Student: An arginine near the end of a helix, just ahead of a second arginine and two terminal glycines, stands out in this site. The target is the BRCT domain of a Sorangium cellulosum DNA ligase, and the binder is an antibody Fv.

Target: EAEGPLAGLTFCFTGAGARPRGELTHLVESSGGRVLNSVTKELNYLVIADVASTSSKAVKARKYGTKLITEDDLDKLIAERRGG

Starting binder: VH: QVQLQQSDAELVKPGASVKISCKASGYDVTLYNMHWVKQKPEQGLEWIGYIIIDRGTTKYNEKFKGKATLTADKSSSTAYMQLNSLTSEDSAVYFCKMQYIGYWGQGTTLTVSS VL: DIVMTQSQKFMSTSLGNRVSVTCKASQNVNDYLAWFQQKPGQSPKTLIYSATTRASGVPDRFTGSGSGTDFTLTINNVQSEDLAEYFCQQYYRSPRTFGGGTKLEIK

Tutor: That is the target's Arg81. Numbering runs sequentially along each chain; binder residues are marked heavy or light, and the rest are the target's. All structures and effects on binding here are computed by a model, not measured.

Student: What does the swap heavy Leu31Glu do? The leucine rests against Asn44, Tyr45 and Lys67, and its backbone hydrogen-bonds to Arg81.

Tutor: The modelled interface deteriorates sharply. Glutamate gains a hydrogen bond to Tyr45 and a salt bridge to Lys67, but these apparently cannot replace the lost packing and Arg81 bond.

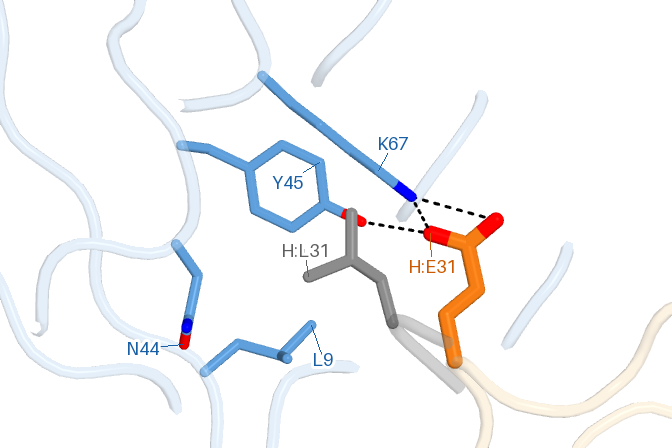
Heavy Leu31Glu near Asn44, Tyr45 and Lys67, with the old side chain gray, the new orange and target residues blue. Here and below, any dashes link polar atoms that lie close in one sampled model; the text counts only contacts that most of the models share.

Student: And heavy Ile52Phe, where isoleucine lies against Gly8 and Leu9?

Tutor: It is predicted to bind far worse, with no reliable placement on the target. A ring may be too bulky so close to the target's backbone.

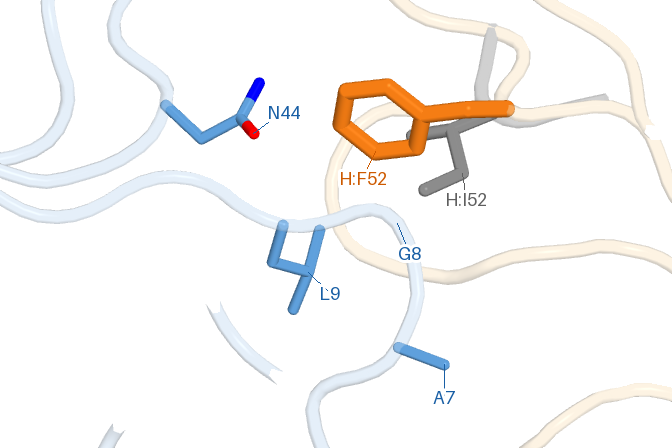
Heavy Ile52Phe beside Gly8 and Leu9.

Student: Suppose heavy Ile52Leu joins heavy Val29Ile and Tyr100Arg? The valine has no stable contact, and the tyrosine leans on Glu80.

Tutor: This candidate underperforms badly in silico, and its position is uncertain. Isoleucine's shape may matter, but the three swaps cannot be separated.

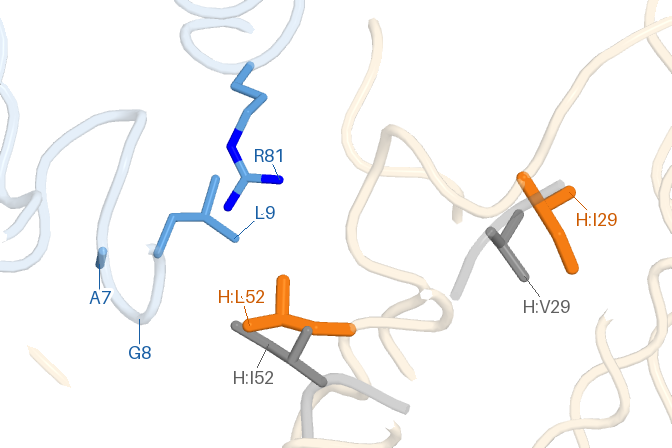
Heavy Ile52Leu and Val29Ile with Gly8, Leu9 and Arg81.

Student: What about heavy Tyr27Phe, Leu31Gln and Thr57Arg? Heavy Tyr27 only grazes Glu80, and heavy Thr57 grazes Gly8.

Tutor: They are far inferior by the score. Phenylalanine makes no lasting contact, but glutamine keeps leucine's partners and arginine settles against Gly8, so the contacts hardly explain it.

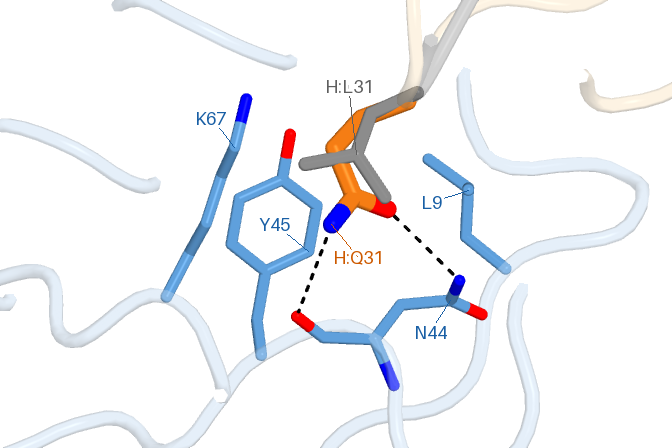
Heavy Leu31Gln near Asn44, Tyr45 and Lys67.

Student: Take heavy Asn33Glu, heavy Arg55Glu and light Tyr32Asp. The asparagine bonds to Arg81 and Ala7's backbone; the arginine bonds to the Lys41 and Leu43 backbones and touches Glu42; the tyrosine brushes Gly4 and Pro5.

Tutor: The combination is predicted to be strongly deleterious, leaving no dependable binding geometry. Carboxylates cannot donate hydrogen bonds to backbone carbonyls, and Glu42 might repel one.

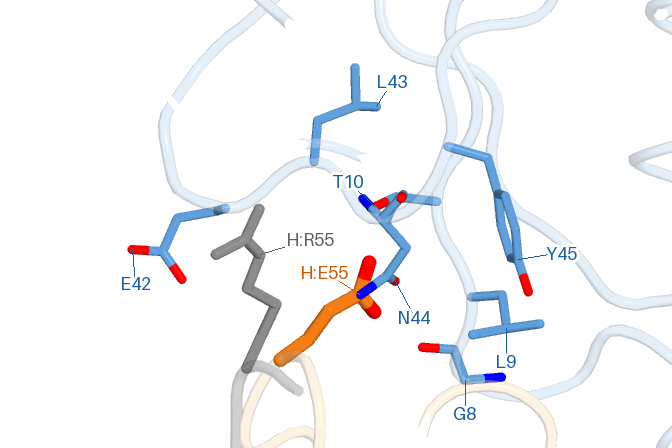
Heavy Arg55Glu, overlaid on the parent's pose, near Glu42 and Leu43.

Student: How about heavy Tyr32Phe, Arg55Lys and Ile101Arg? This tyrosine bonds to Glu80 and lies against Arg81; the isoleucine has no regular partner.

Tutor: The modelled interface improves, making this the parent sequence. Phenylalanine keeps the Arg81 packing, lysine keeps Lys41 and Glu42, and arginine skims Glu80. Heavy Gln99 also engages Arg81 and Gly84, which may help, though no single swap can be credited.

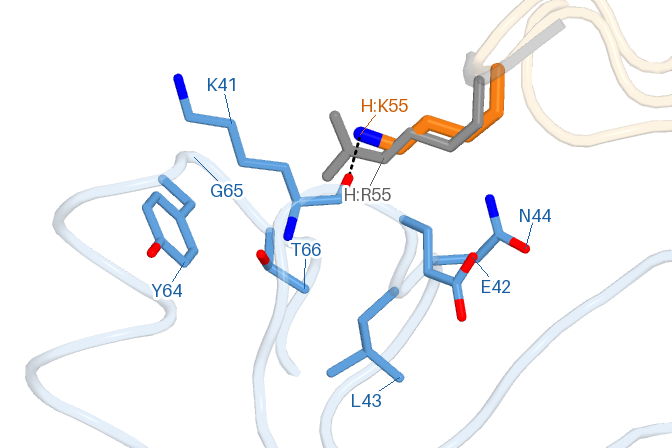
Heavy Arg55Lys near Lys41, Glu42 and Leu43.

Student: From there, heavy Leu31Tyr, Asp54Ser and Arg101Ser? The aspartate hydrogen-bonds to Asn44, and the arginine has that faint Glu80 contact.

Tutor: Predicted binding is much worse. Heavy Ser101 bonds to Glu80 through the backbone, but heavy Ser54 loses Asn44, tyrosine loses Asn44 and Tyr45, and heavy Asp28's salt bridge to Lys67 breaks. That patch probably loosens.

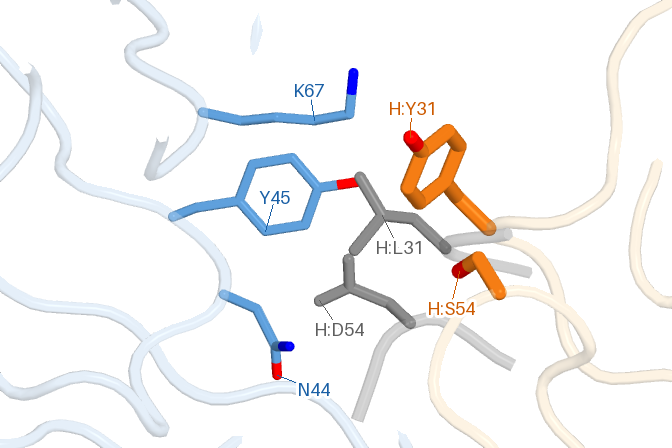
Heavy Leu31Tyr and Asp54Ser near Asn44, Tyr45 and Lys67.

Student: What of heavy Val29Thr, Ile53Pro and Tyr100Arg? Of the old residues, only the tyrosine has a steady contact, with Glu80.

Tutor: This candidate outperforms the parent sequence in silico and replaces it. Heavy Arg100 forms a salt bridge with Glu80, and heavy Arg101 draws closer to that glutamate. Charge pairing plausibly helps, although threonine and proline, still without contacts, could shape the loops. The same arginine underperformed earlier in different company.

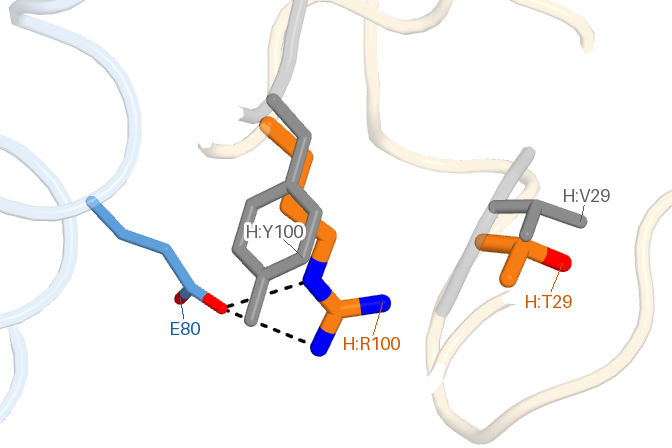
Heavy Tyr100Arg and Val29Thr, shown with Glu80.

Student: And heavy Leu31Ala, Asn33Gly and Lys55Phe? The old residues hold Tyr45 and Lys67, Ala7 and Arg81, and Lys41 and Glu42, respectively.

Tutor: The modelled interface deteriorates greatly. Phenylalanine finds Leu9, Asn44, Tyr45 and Lys67, but alanine keeps only its backbone bond and glycine loses both of asparagine's hydrogen bonds. The new packing seemingly cannot compensate.

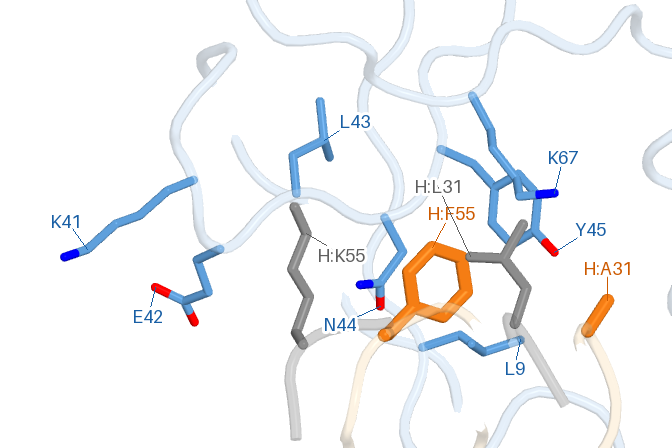
Heavy Lys55Phe and Leu31Ala near Leu9, Lys41, Tyr45 and Lys67.

Student: What does heavy Asp54Arg do alone, given aspartate's bond to Asn44?

Tutor: It is inferior by the score. Arginine reaches Gly65's backbone instead, and light-chain contacts with Ala2, Glu3 and Gly84 slip. A short acid may better suit a surface bearing Lys67.

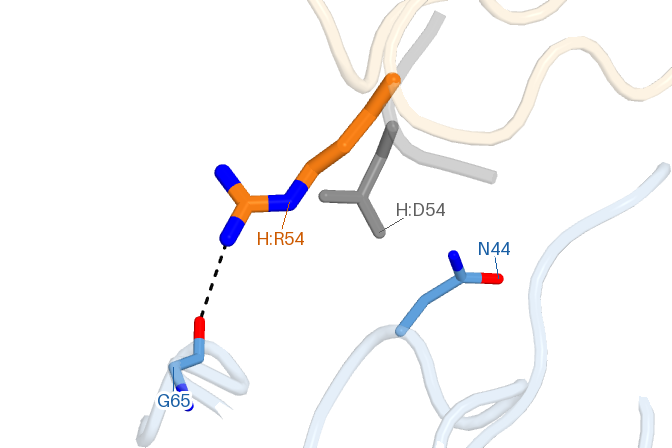
Heavy Asp54Arg with Asn44 and Gly65.

Student: And light Tyr32His, where tyrosine just brushes Gly4 and Pro5?

Tutor: That is predicted to be deleterious. Histidine holds no steady contact, so even slight cover from the larger ring may count.

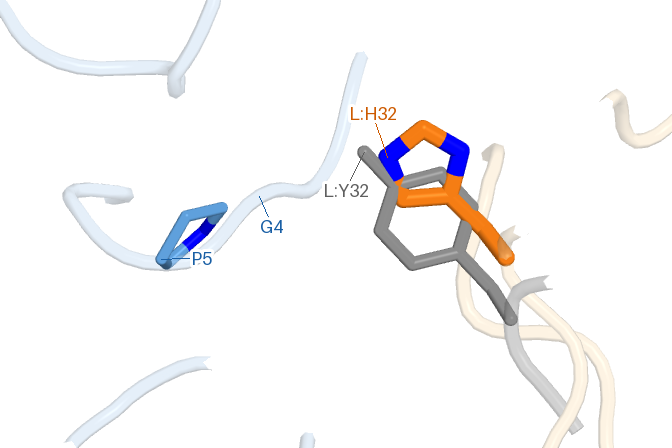
Light Tyr32His near Gly4 and Pro5.

Student: Consider heavy Phe32Tyr, heavy Asp54Tyr and light Tyr92Asn. The phenylalanine meets Leu77, Glu80 and Arg81, and the aspartate Asn44; the light tyrosine touches Ala2 and pairs backbones with Glu3.

Tutor: The candidate underperforms in silico. The restored hydroxyl bonds to Glu80, but heavy Tyr54 merely skims the Asn44 region, and asparagine keeps only the Glu3 pairing. Those losses may outweigh the gain.

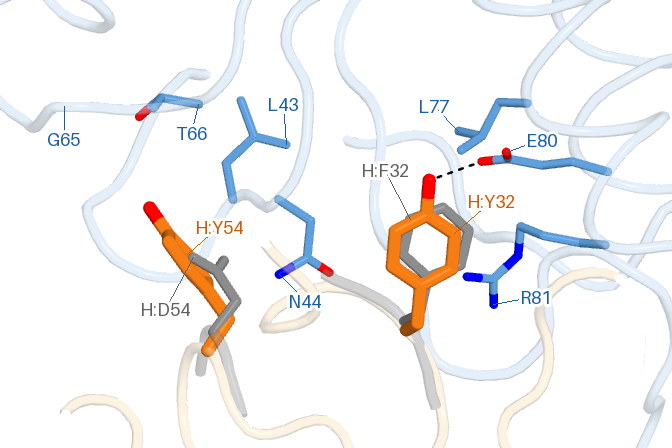
Heavy Phe32Tyr and Asp54Tyr with Asn44, Leu77, Glu80 and Arg81.

Student: What about heavy Asp28Pro with light Ser50Glu and Tyr91Trp? Aspartate pairs with Lys67, serine grazes Arg82, and tyrosine bonds to Arg82's backbone while covering Gly83 and Gly84.

Tutor: They are predicted to bind worse. Glutamate forms a salt bridge with Arg82, and tryptophan spans Gly4, Pro5, Arg82 and Gly84. Proline forfeits the Lys67 bridge, one possible cause.

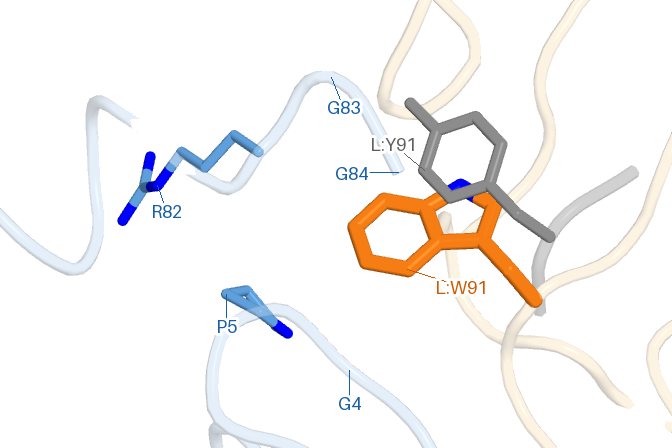
Light Tyr91Trp among Gly4, Pro5, Arg82 and Gly84.

Student: Then heavy Asp54Lys, heavy Gln99Tyr and light Tyr92Asn, replacing residues that touch Asn44, Gly84, and Ala2 and Glu3?

Tutor: The result is far inferior by the score, without a trustworthy arrangement. Tyrosine might crowd the target's tail, and lysine repeats the charge reversal at heavy position 54.

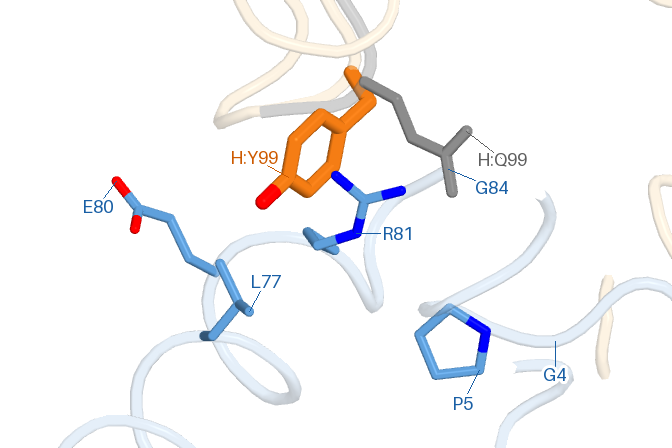
Heavy Gln99Tyr, overlaid on the parent's pose, near Arg81 and Gly84.

Student: And light Tyr92Asn with heavy Leu31Arg and Thr57Ile? The leucine lies against Tyr45 and Lys67, and threonine grazes Gly8.

Tutor: This is predicted to be roughly neutral, so the parent sequence stays. Arginine retains Lys67 and the backbone bond to Arg81, asparagine retains Glu3, and isoleucine brushes Gly8 and Asn44. New contacts from heavy Tyr50 and Lys59 may offset bonds lost by heavy Asp28 and Asp54.

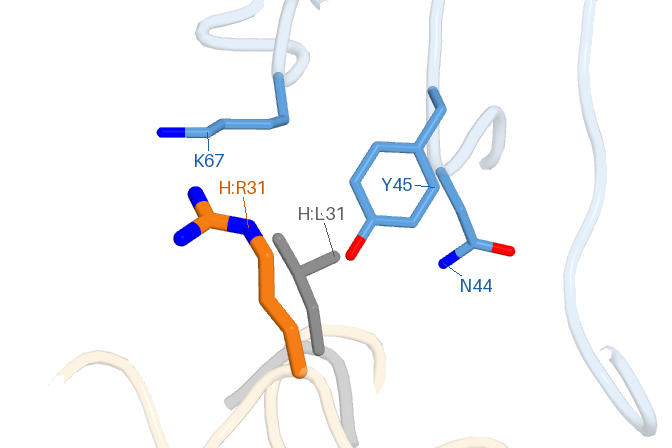
Heavy Leu31Arg near Asn44, Tyr45 and Lys67.

Student: What about light Tyr91Phe alone? That tyrosine bonds to Arg82's backbone and covers Gly83 and Gly84.

Tutor: It is predicted to be beneficial and becomes the parent sequence. Phenylalanine nestles among Gly4, Pro5, Arg82 and Gly84, pairing backbones with Gly4. Losing the hydroxyl may let it settle between the target's two ends. Tryptophan had the same partners, so its bulk or its accompanying swaps may explain the difference.

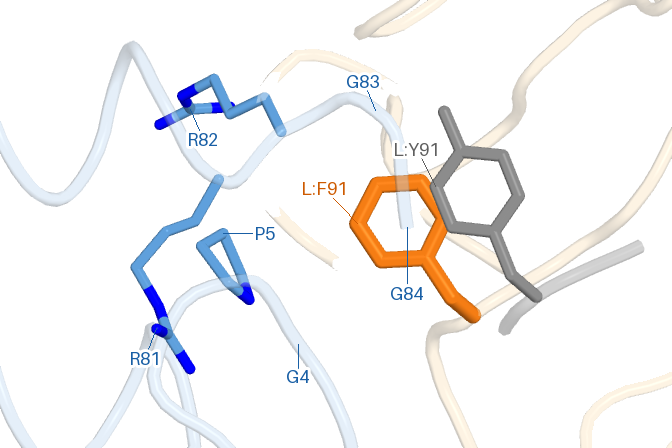
Light Tyr91Phe among Gly4, Pro5, Arg82 and Gly84.

Student: How do heavy Leu31Val, Ile52Phe and Gln99Thr fare? Leucine and isoleucine have their original partners; glutamine now bonds to the Gly4, Pro5 and Arg81 backbones and touches Gly84.

Tutor: The modelled interface deteriorates steeply. Valine touches only Leu77, phenylalanine only Leu9, and threonine seems too short for glutamine's bonds. Heavy Ile52Phe was already very costly alone.

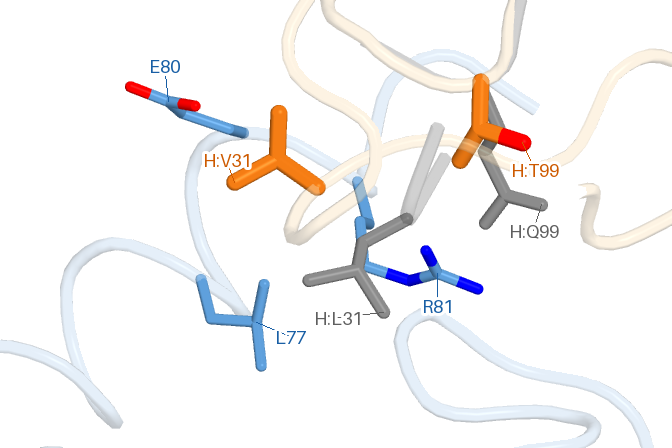
Heavy Leu31Val and Gln99Thr near Leu77, Glu80 and Arg81, with the old binder overlaid on the new pose.

Student: And heavy Ile52Phe with heavy Gln99Asp and light Phe91Tyr? The old residues contact Gly8, Leu9 and both ends of the target.

Tutor: Predicted binding is far worse, and the placement is unresolved. Two swaps are already disfavored individually, so aspartate's share is unknown, though it lacks glutamine's hydrogen-bond donor.

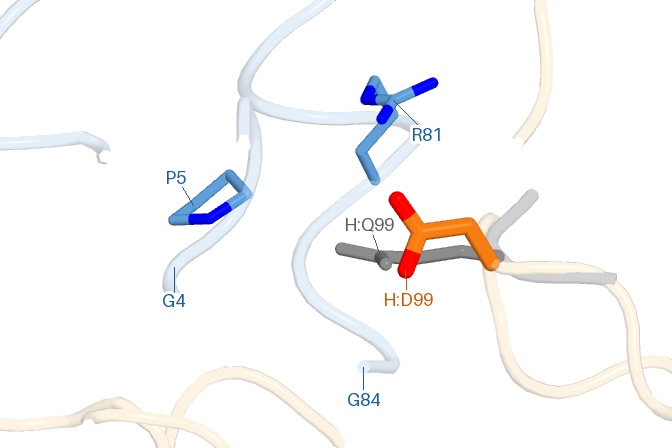
Heavy Gln99Asp, overlaid on the parent's pose, near Gly4, Pro5 and Arg81.

Student: Which design comes out best?

Tutor: The one carrying heavy Val29Thr, Tyr32Phe, Ile53Pro, Arg55Lys, Tyr100Arg and Ile101Arg, plus light Tyr91Phe. It is far superior to the start by the score, with a confidently modelled interface.

Final binder: VH: QVQLQQSDAELVKPGASVKISCKASGYDTTLFNMHWVKQKPEQGLEWIGYIIPDKGTTKYNEKFKGKATLTADKSSSTAYMQLNSLTSEDSAVYFCKMQRRGYWGQGTTLTVSS VL: DIVMTQSQKFMSTSLGNRVSVTCKASQNVNDYLAWFQQKPGQSPKTLIYSATTRASGVPDRFTGSGSGTDFTLTINNVQSEDLAEYFCQQFYRSPRTFGGGTKLEIK

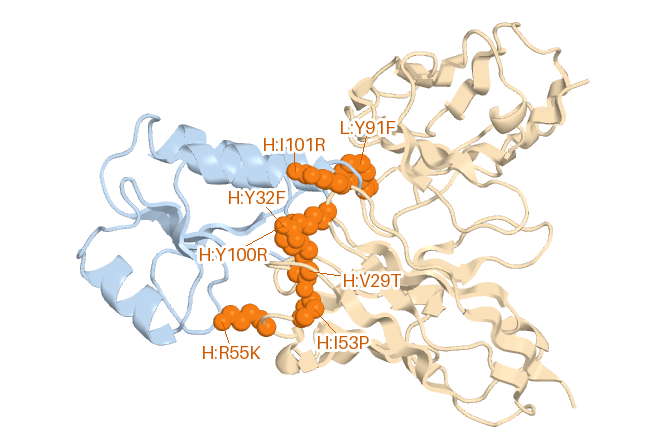
The final complex, with the target pale blue, the binder pale orange and changed side chains as orange spheres.

Student: So what does this target want?

Tutor: The predictions favor enclosing Arg81 with heavy Leu31's backbone, an aromatic ring at heavy 32, and the amides of heavy Asn33 and Gln99. They favor isoleucine at heavy 52 over Gly8 and Leu9, phenylalanine at light 91 between the target's ends, and tyrosine at light 32 over Pro5. Around these sit complementary charges: heavy Arg100 for Glu80, heavy Asp28 for Lys67, light Asp31 for Arg82, and heavy Lys59 and light Arg96 for Glu3. Heavy Lys55 supplies a donor for Lys41's backbone.

They disfavor a ring at heavy 52, glutamate at heavy 31, arginine replacing heavy Asp54, and histidine at light 32. Changes at heavy 33 and 99 also look risky, though they only appear in combinations. A new salt bridge is no guarantee of better predicted binding when it costs close packing or backbone bonds.